The target was a DNA-binding response regulator from Mucilaginibacter.

Target sequence: MNKHIVIIEDDQEILDLLTESLSRGGYRVTPLRHIRTFEELIDLAPDAYIIDELLPVINGHIICMILKSKPQTKNTPVLLISGDHRLEHVASLCEADDYLHKPFDAYHELPERLRSLIGSTEIVNDGNA

Starting minibinder sequence: MSVSEKLENLLARVEREEVNMEEVREELISLLEEAEEQAKEKGEASFENESFAFILKFINEVPDKFLEKLIASGLSSFKEILKADARKGQ

In silico complex, binder last:
């Protein structure tokens, strides 16, 4: 069973790089340059979200706040990414599970963070996997 | 009074604890609707009408705790969202 990752990133080159890296790591990836509805994200039901903070229509931390507000997705890990030094602050505001500053190593650092996030799903949820 | 001035007034009243969060949501929604109407009059709102629907849904649905945090530290986030629609006019 491949873990499913949704990536929201409006830069096509970055989106392609992340998609390739995670697919090589054995993940099933749904790449999105933007969203049309919040229901679209919720209905994908992935094992984790990767969300760029700086998006053209609505900032990534706003999307994260919605995901953390819904019963279906509030326990799904969210990794926030950005090149902005305020990334840690906004990740705290929206209760993202982790954050990663651009530039980062897409082939080693990113898969390690995802493995940690997905493998460390809150113990209160289910107990150990 | 402009939308920007009304927003600043609302946030000042929030800081002074003169409004409850239900009133804040109602006034924010009204301000966003006014901002979208002004953008339509200028011909700037074509692609971004759907983003206003996103933002209105967010304001209605997000728990008070997140909205309070966003207001307290993210005044520029609201102004940036409003300005994002204006950037399409470049």
């Amino acid at each position: 069973m491949n873990k499913h990752i949704v990536i929201i990133e409006d830069d096509q080159e970055i989106l392609d790089l992340l998609t390739e890296s995670l697919s090589r790591g054995g993940y099933r990836v749904t790449p999105l340059r933007h969203i049309r509805t919040f229901e679209e994200l919720i209905d994908l039901a992935p094992d984790a979200y990767i969300i760029d903070e700086l998006l053209p229509v609505i900032n990534g931390h706003i999307i994260c706040m919605i995901l953390k507000s819904k019963p279906q997705t509030k326990n799904t890990p969210v990794l926030l990414i950005s090149g902005d030094h305020r990334l840690e602050h906004v990740a705290s505001l929206c209760e993202a599970d982790d954050y990663l500053h651009k530039p980062f190593d897409a082939y080693h650092e990113l898969p390690e963070r995802l493995r940690s996030l997905i493998g460390s799903t809150e113990i209160v949820n289910d107990g150990n996997a | 009074m402009s939308v920007s001035e009304k927003l600043e007034n609302l946030l000042a009243r929030v800081e002074r604890e003169e409004v409850n969060m239900e009133e804040v949501r109602e006034e924010l929604i009204s301000l966003l609707e006014e901002a979208e109407e002004q953008a339509k009059e200028k011909g700037e709102a074509s692609f971004e009408n759907e983003s206003f629907a996103f933002i209105l849904k967010f304001i209605n649905e997000v728990p008070d705790k997140f909205l309070e945090k966003l207001i307290a530290s993210g005044l520029s986030s609201f102004k940036e969202i409003l300005k994002a629609d204006a950037r399409k006019g470049q």

All structures and all effects of sequence changes were inferred from computational predictions rather than measured.

## Round 1: positions 54 and 58

The binder swaps p.Phe54Leu and p.Phe58Glu greatly weakened predicted binding relative to the start, which remained the parent sequence. On the binder's third helix, Phe54 had rested against target Ile35, Arg36, Thr37 and Phe38, and Phe58 against target Ile62, Met65 and Ile66. The variant could not be placed reliably, plausibly because glutamate brought a charge to that nonpolar patch.

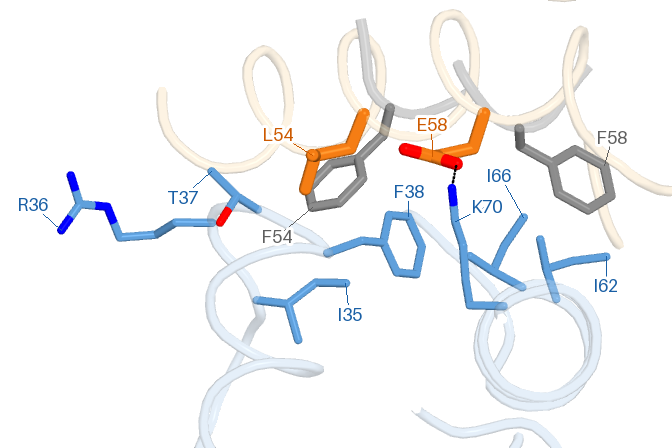
Binder p.Phe54Leu and p.Phe58Glu near target Phe38, Ile62 and Ile66, with old side chains gray, new ones orange and target residues blue. These views use one predicted model apiece and draw its polar contacts as dashes; the text goes by what most predictions agree on, which may be fewer bonds.

## Round 2: positions 58 and 66

With p.Phe58Tyr and p.Phe66Tyr, modelled affinity diminished sharply, and both were dropped. Binder Phe66, on the fourth helix, had lain against target Met65, Lys68, Cys94 and Glu95. Each swap added only a hydroxyl, yet no dependable complex emerged, suggesting that at least one site lacked room or a partner for a polar group.

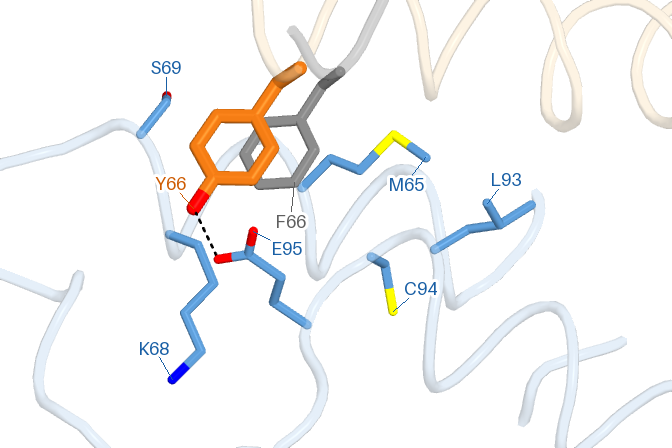
Binder p.Phe66Tyr beside target Met65, Lys68, Cys94 and Glu95.

## Round 3: positions 54 and 58

Against the parent sequence, p.Phe54Ile with p.Phe58Val likely lost on predicted binding, so neither was kept. The variant's placement was uncertain. Both replacements were hydrophobic, but being smaller and branched near the backbone, they may have covered target Phe38 and Ile62 less well than the rings had.

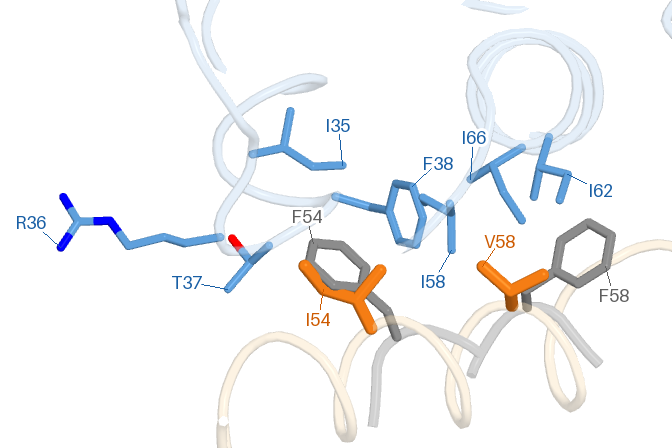
Binder p.Phe54Ile and p.Phe58Val near target Ile35, Phe38, Ile62 and Ile66.

## Round 4: position 54

With p.Phe54Leu alone, binding was expected to increase, and this variant became the parent sequence. Leucine kept the contacts with target Ile35, Thr37 and Phe38, gave up Arg36 and reached Ile58, perhaps fitting the nonpolar surface better than a flat ring. This pointed to binder Glu58 as the likely liability in round 1.

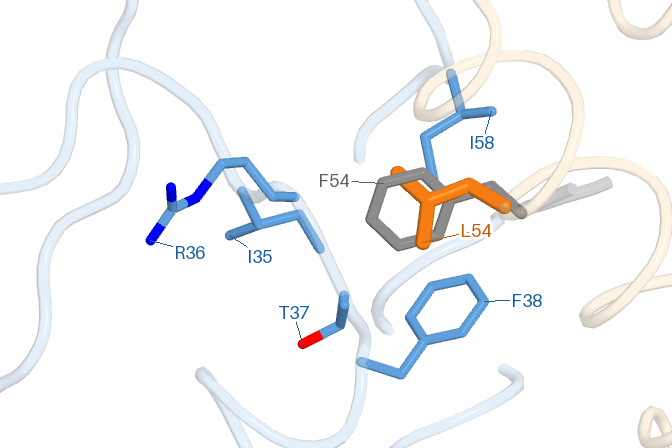
Binder p.Phe54Leu among target Ile35, Arg36, Thr37, Phe38 and Ile58.

## Round 5: positions 54 and 58

Predicted affinity for the p.Leu54Glu and p.Phe58Gln variant went down steeply, and it was discarded. Binder Leu54 and Phe58 had shared target Phe38 and covered nearby isoleucines. No trustworthy arrangement was found after the swaps, consistent with the cost of stripping water from charged or polar groups to bury them against hydrocarbon.

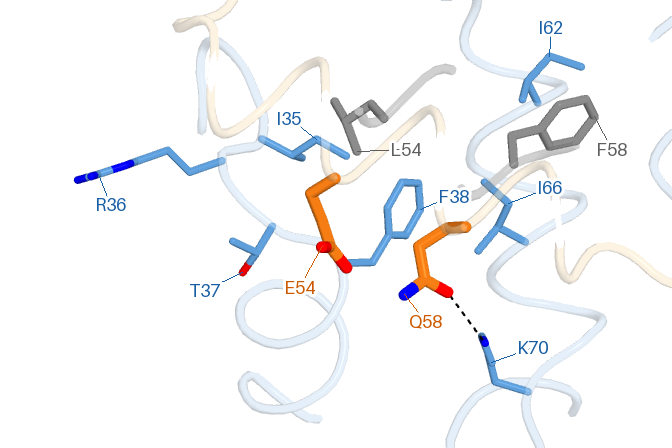
Binder p.Leu54Glu and p.Phe58Gln near target Ile35, Phe38, Ile62 and Ile66.

## Round 6: positions 47 and 50

Per the prediction, p.Phe47Gln with p.Glu50Gln probably boosted affinity, and both third-helix swaps were carried forward. Binder Gln47 settled against target Val57, whereas Phe47 had made no lasting contact, and Gln50 stayed against target Arg36. Elsewhere, binder Ser51 gained a hydrogen bond to the target Val57 backbone, while Leu54 lost target Ile35. The helix may have seated differently, but neither swap could be credited alone.

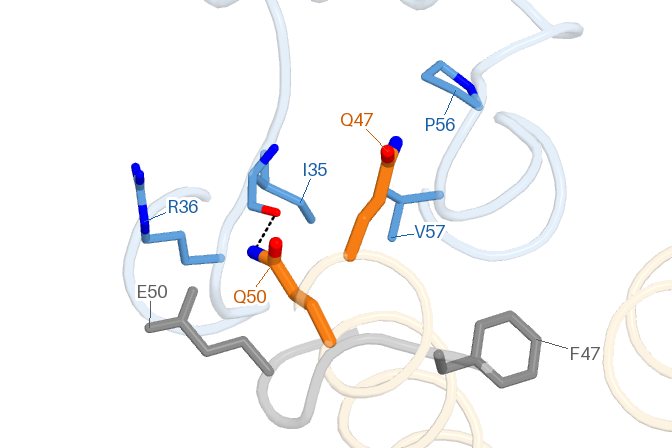
Binder p.Phe47Gln and p.Glu50Gln beside target Arg36, Pro56 and Val57.

## Round 7: positions 70 and 78

For p.Leu70Ala with p.Phe78Met, the computed call was weakened binding, and the parent sequence stood. Binder Leu70, on the fourth helix, had covered target Ile62 and Met65, but alanine only grazed Met65. On the fifth helix, Met78 did not hold Phe78's contact with target Ile62. Either loss of hydrophobic cover could have been responsible.

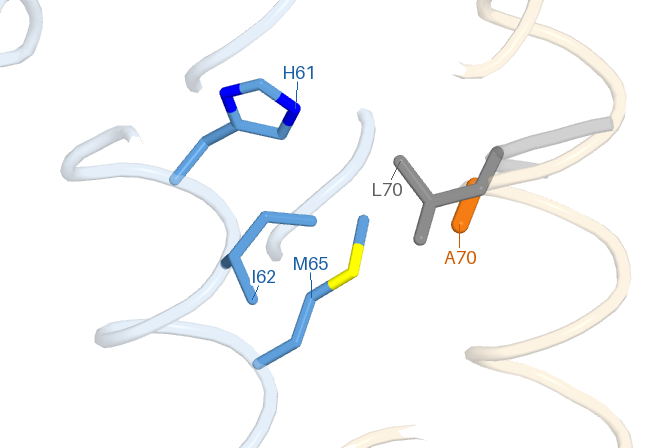
Binder p.Leu70Ala near target His61, Ile62 and Met65.

## Round 8: positions 57 and 58

After p.Lys57Ala and p.Phe58Leu, predicted affinity was greatly diminished, and neither was retained. Binder Lys57 had leaned on target Phe38 and formed a salt bridge with target Glu39. Alanine could not supply that charge, and leucine may have underfilled the space left by binder Phe58, though the modelled complex was too uncertain to show this.

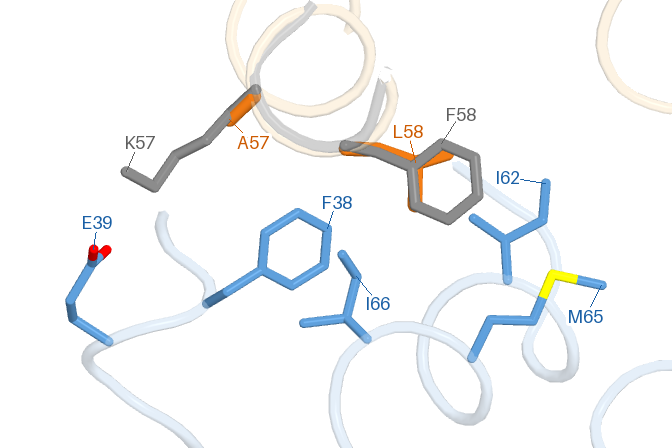
Binder p.Lys57Ala and p.Phe58Leu near target Phe38, Glu39, Ile62 and Ile66.

## Round 9: position 63

Against the parent sequence, p.Pro63Ser likely tied on predicted binding and was not adopted. In the loop between the binder's third and fourth helices, proline had touched target Ser69. Serine hydrogen-bonded to it through both backbone and side chain, and binder Glu61 gained packing against target Lys70. Greater loop flexibility may have offset these additions.

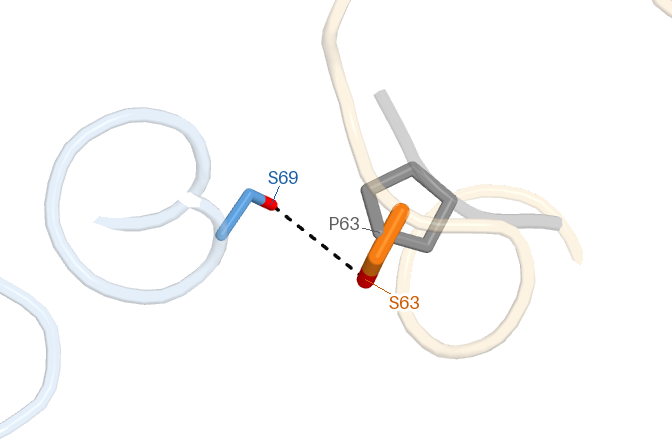
Binder p.Pro63Ser beside target Ser69.

## Round 10: position 58

Once p.Phe58Ala was introduced, binding was expected to decrease, so phenylalanine stayed. Alanine still met target Phe38 and Ile66 but no longer reached Ile62 or Met65. This single swap isolated the ring's contribution, which apparently lay in spanning the whole hydrophobic patch.

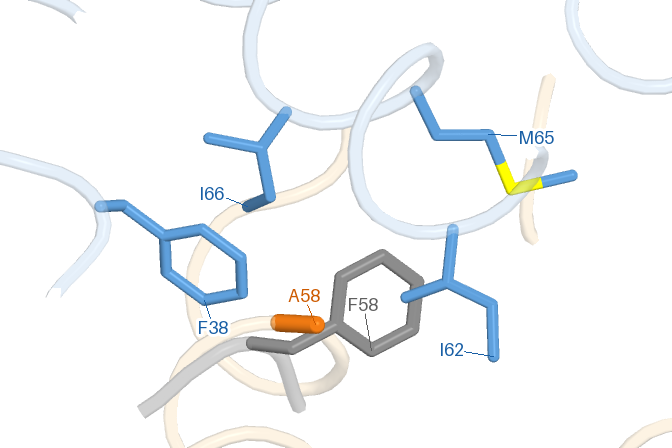
Binder p.Phe58Ala among target Phe38, Ile62, Met65 and Ile66.

## Round 11: positions 55 and 69

Predicted affinity for the p.Ile55Met and p.Lys69Arg variant went up, making it the parent sequence. On the binder's third helix, Met55 added target Ile62 to the existing contact with Ile58. On the fourth, Arg69 preserved lysine's contact with target Leu93 and salt bridge to Glu95, adding packing against Glu95 and a hydrogen bond to the Leu93 backbone. Methionine's reach, arginine's extra hydrogen-bond donors or both may have helped.

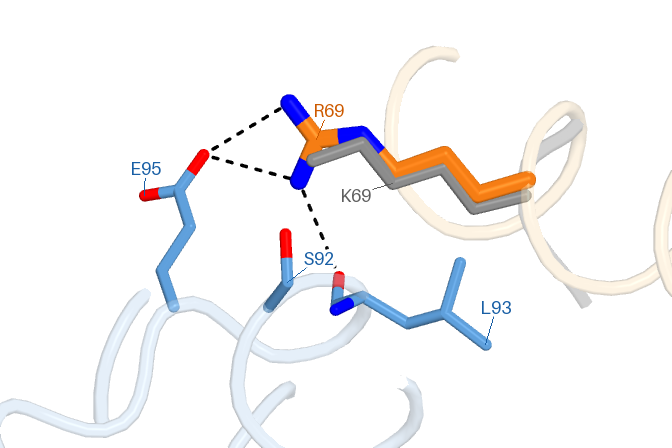
Binder p.Lys69Arg beside target Ser92, Leu93 and Glu95.

## Round 12: positions 22 and 61

As modelled, p.Glu22Lys with p.Glu61Met probably did not alter affinity, and both were set aside. Binder position 22, on the second helix, had no stable target contact either way. Binder Glu61, on the third, had paired with target Lys70 while sitting near the like-charged Glu39. Methionine lay against target Ile66 instead, and binder Lys57 lost its salt bridge, so gains and losses may have cancelled.

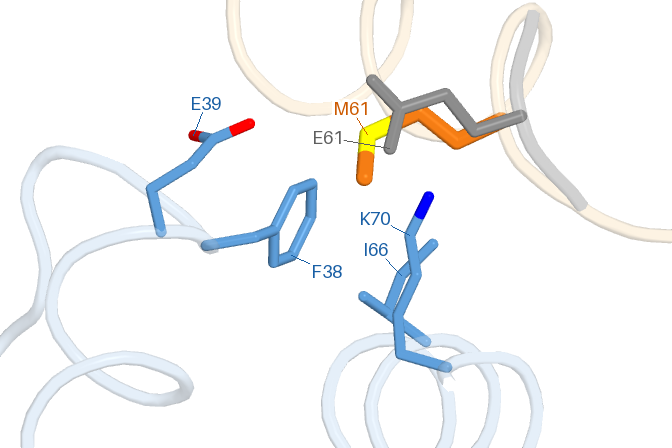
Binder p.Glu61Met near target Phe38, Glu39, Ile66 and Lys70.

## Round 13: positions 54 and 63

With p.Leu54Asp and p.Pro63Arg, computed affinity fell far below that of the parent sequence, which was kept. Binder Leu54 had contacted target Thr37, Phe38 and Ile58, and Pro63 target Ser69. The variant had no reliable docking position. A buried carboxylate was a plausible cause, as in round 5, but the bulky loop arginine could also have contributed.

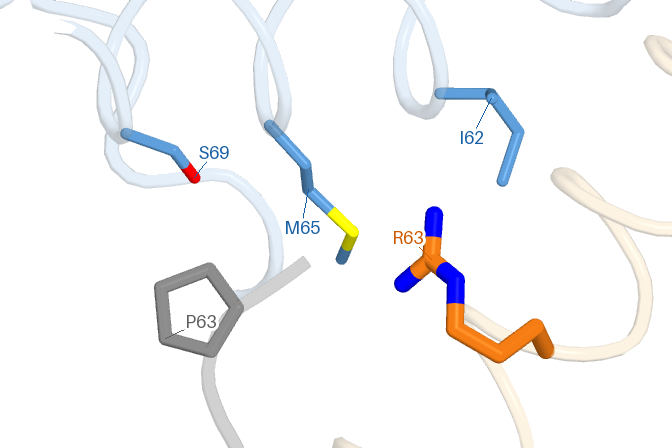
Binder p.Pro63Arg, laid onto the earlier design's pose, near target Ile62, Met65 and Ser69.

## Round 14: position 61

The swap p.Glu61Ser likely tied with the parent sequence on predicted binding and was left out. Serine only brushed target Ile66 and Lys70. Removing the carboxylate took away both attraction to target Lys70 and likely repulsion from target Glu39, which may have balanced.

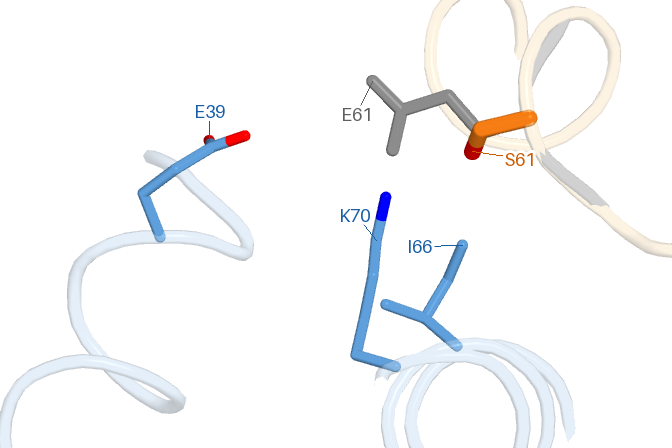
Binder p.Glu61Ser near target Glu39, Ile66 and Lys70.

## Round 15: position 57

With p.Lys57Ser, binding was expected to stay level, and the parent sequence was unchanged. Serine kept the contact with target Phe38 but lost the salt bridge to Glu39, while binder Leu54 regained target Ile35. The bridge thus seemed dispensable, making p.Phe58Leu the stronger suspect in round 8.

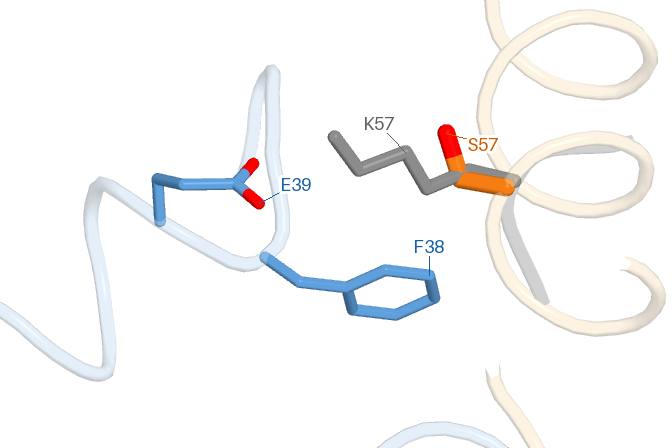
Binder p.Lys57Ser beside target Phe38 and Glu39.

## Round 16: positions 44, 49 and 57

Predicted affinity for the combination of p.Glu44Ala, p.Asn49Met and p.Lys57Ser rose, and all three entered the parent sequence. Binder Ser57 again kept target Phe38 without the salt bridge. Neither loop position 44 nor third-helix position 49 held a target contact before or after. Since p.Lys57Ser alone had tied, one or both of the others presumably mattered, but the contacts did not explain how.

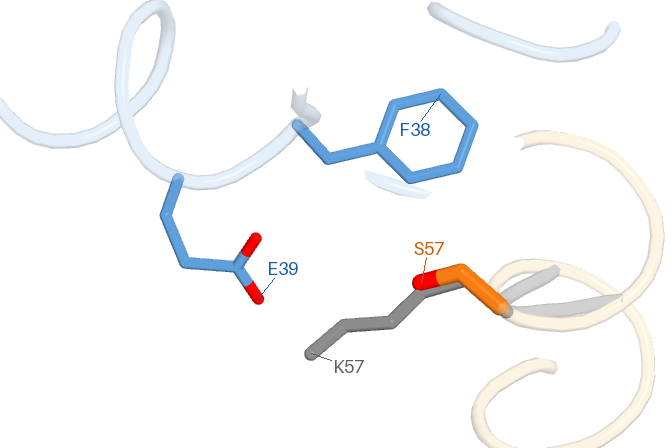
Binder p.Lys57Ser with target Phe38 and Glu39.

## Round 17: position 63

Tried on the new parent sequence, p.Pro63Ser probably left modelled affinity unaltered, and proline was retained. Serine again added hydrogen bonds to target Ser69, and binder Glu61 packed against target Lys70. Possibly offsetting this, binder Gln50 lost packing against target Arg36, and Met55 and Leu70 both lost target Ile62.

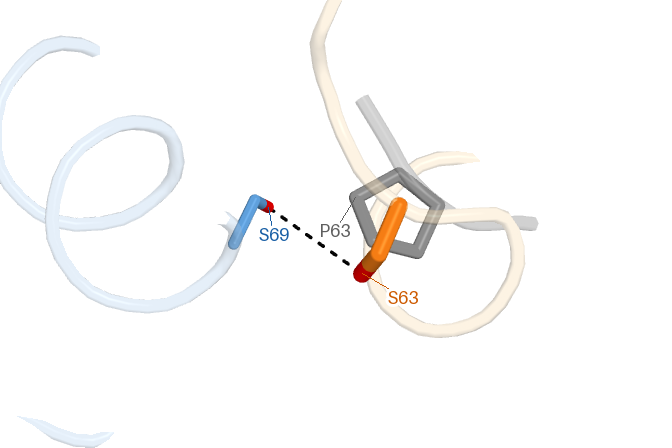
Binder p.Pro63Ser next to target Ser69.

## Round 18: positions 61 and 87

For p.Glu61Met with p.Arg87Glu, the prediction was unchanged binding, and neither was carried forward. Binder position 61 exchanged its salt bridge to target Lys70 for nonpolar contact with target Phe38 and Ile66, apparently an even trade. Binder loop position 87 made no persistent target contact with either charge.

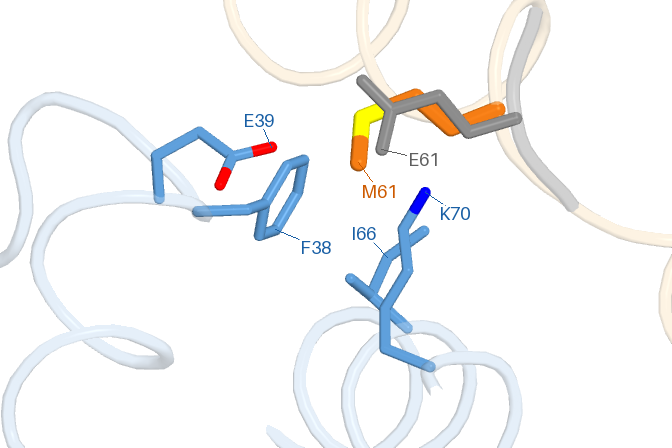
Binder p.Glu61Met among target Phe38, Glu39, Ile66 and Lys70.

## Round 19: positions 50, 66 and 69

Under p.Gln50Trp, p.Phe66Val and p.Arg69Met, predicted affinity diminished severely, and all were rejected. Binder Gln50 had hydrogen-bonded to the backbone of target Arg36, Phe66 had covered target Met65 and its neighbours, and Arg69 had engaged target Leu93 and Glu95. No credible complex remained. Added bulk at binder position 50, the lost ring at 66 and the lost charge at 69 were all possible causes.

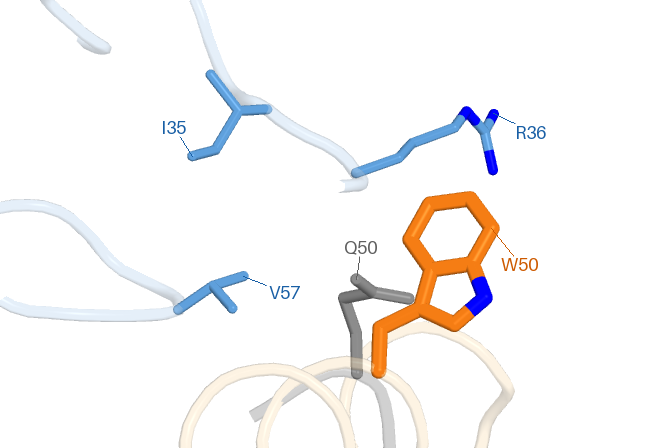
Binder p.Gln50Trp, laid onto the earlier design's pose, near target Ile35, Arg36 and Val57.

## The final design

The best design came from round 16: MSVSEKLENLLARVEREEVNMEEVREELISLLEEAEEQAKEKGAASQEMQSFALMLSFINEVPDKFLERLIASGLSSFKEILKADARKGQ

It carried p.Glu44Ala, p.Phe47Gln, p.Asn49Met, p.Glu50Gln, p.Phe54Leu, p.Ile55Met, p.Lys57Ser and p.Lys69Arg. It was predicted to bind far better than the start, with a confidently modelled interface.

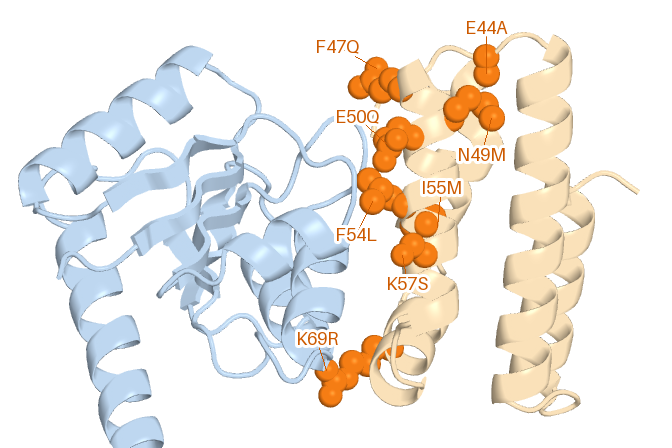
The final complex, with the target pale blue, the binder pale orange and side chains that differ from the start as orange spheres.

## What the target wanted

The predictions favored a hydrophobic centre over target Phe38, Ile58, Ile62, Met65 and Ile66. Leucine beat phenylalanine at binder position 54, whereas every variant that replaced Phe58 lost ground. Binder Met55, Phe66 and Leu70 extended the nonpolar cover, although their positions were only varied alongside others.

Around that centre, the favored binder had Gln47, Gln50 and Ser51 against the target loops bearing Arg36 and Val57, and positively charged Lys65 and Arg69 facing target Glu95. Binder positions 57, 61 and 63 were more forgiving: each accepted serine, and 61 also took methionine.

The predictions argued against shrinking binder Phe58 and, from combined swaps only, against acidic residues at 54, polar groups at 58, replacing Phe66, or trimming Leu70 and Phe78 together.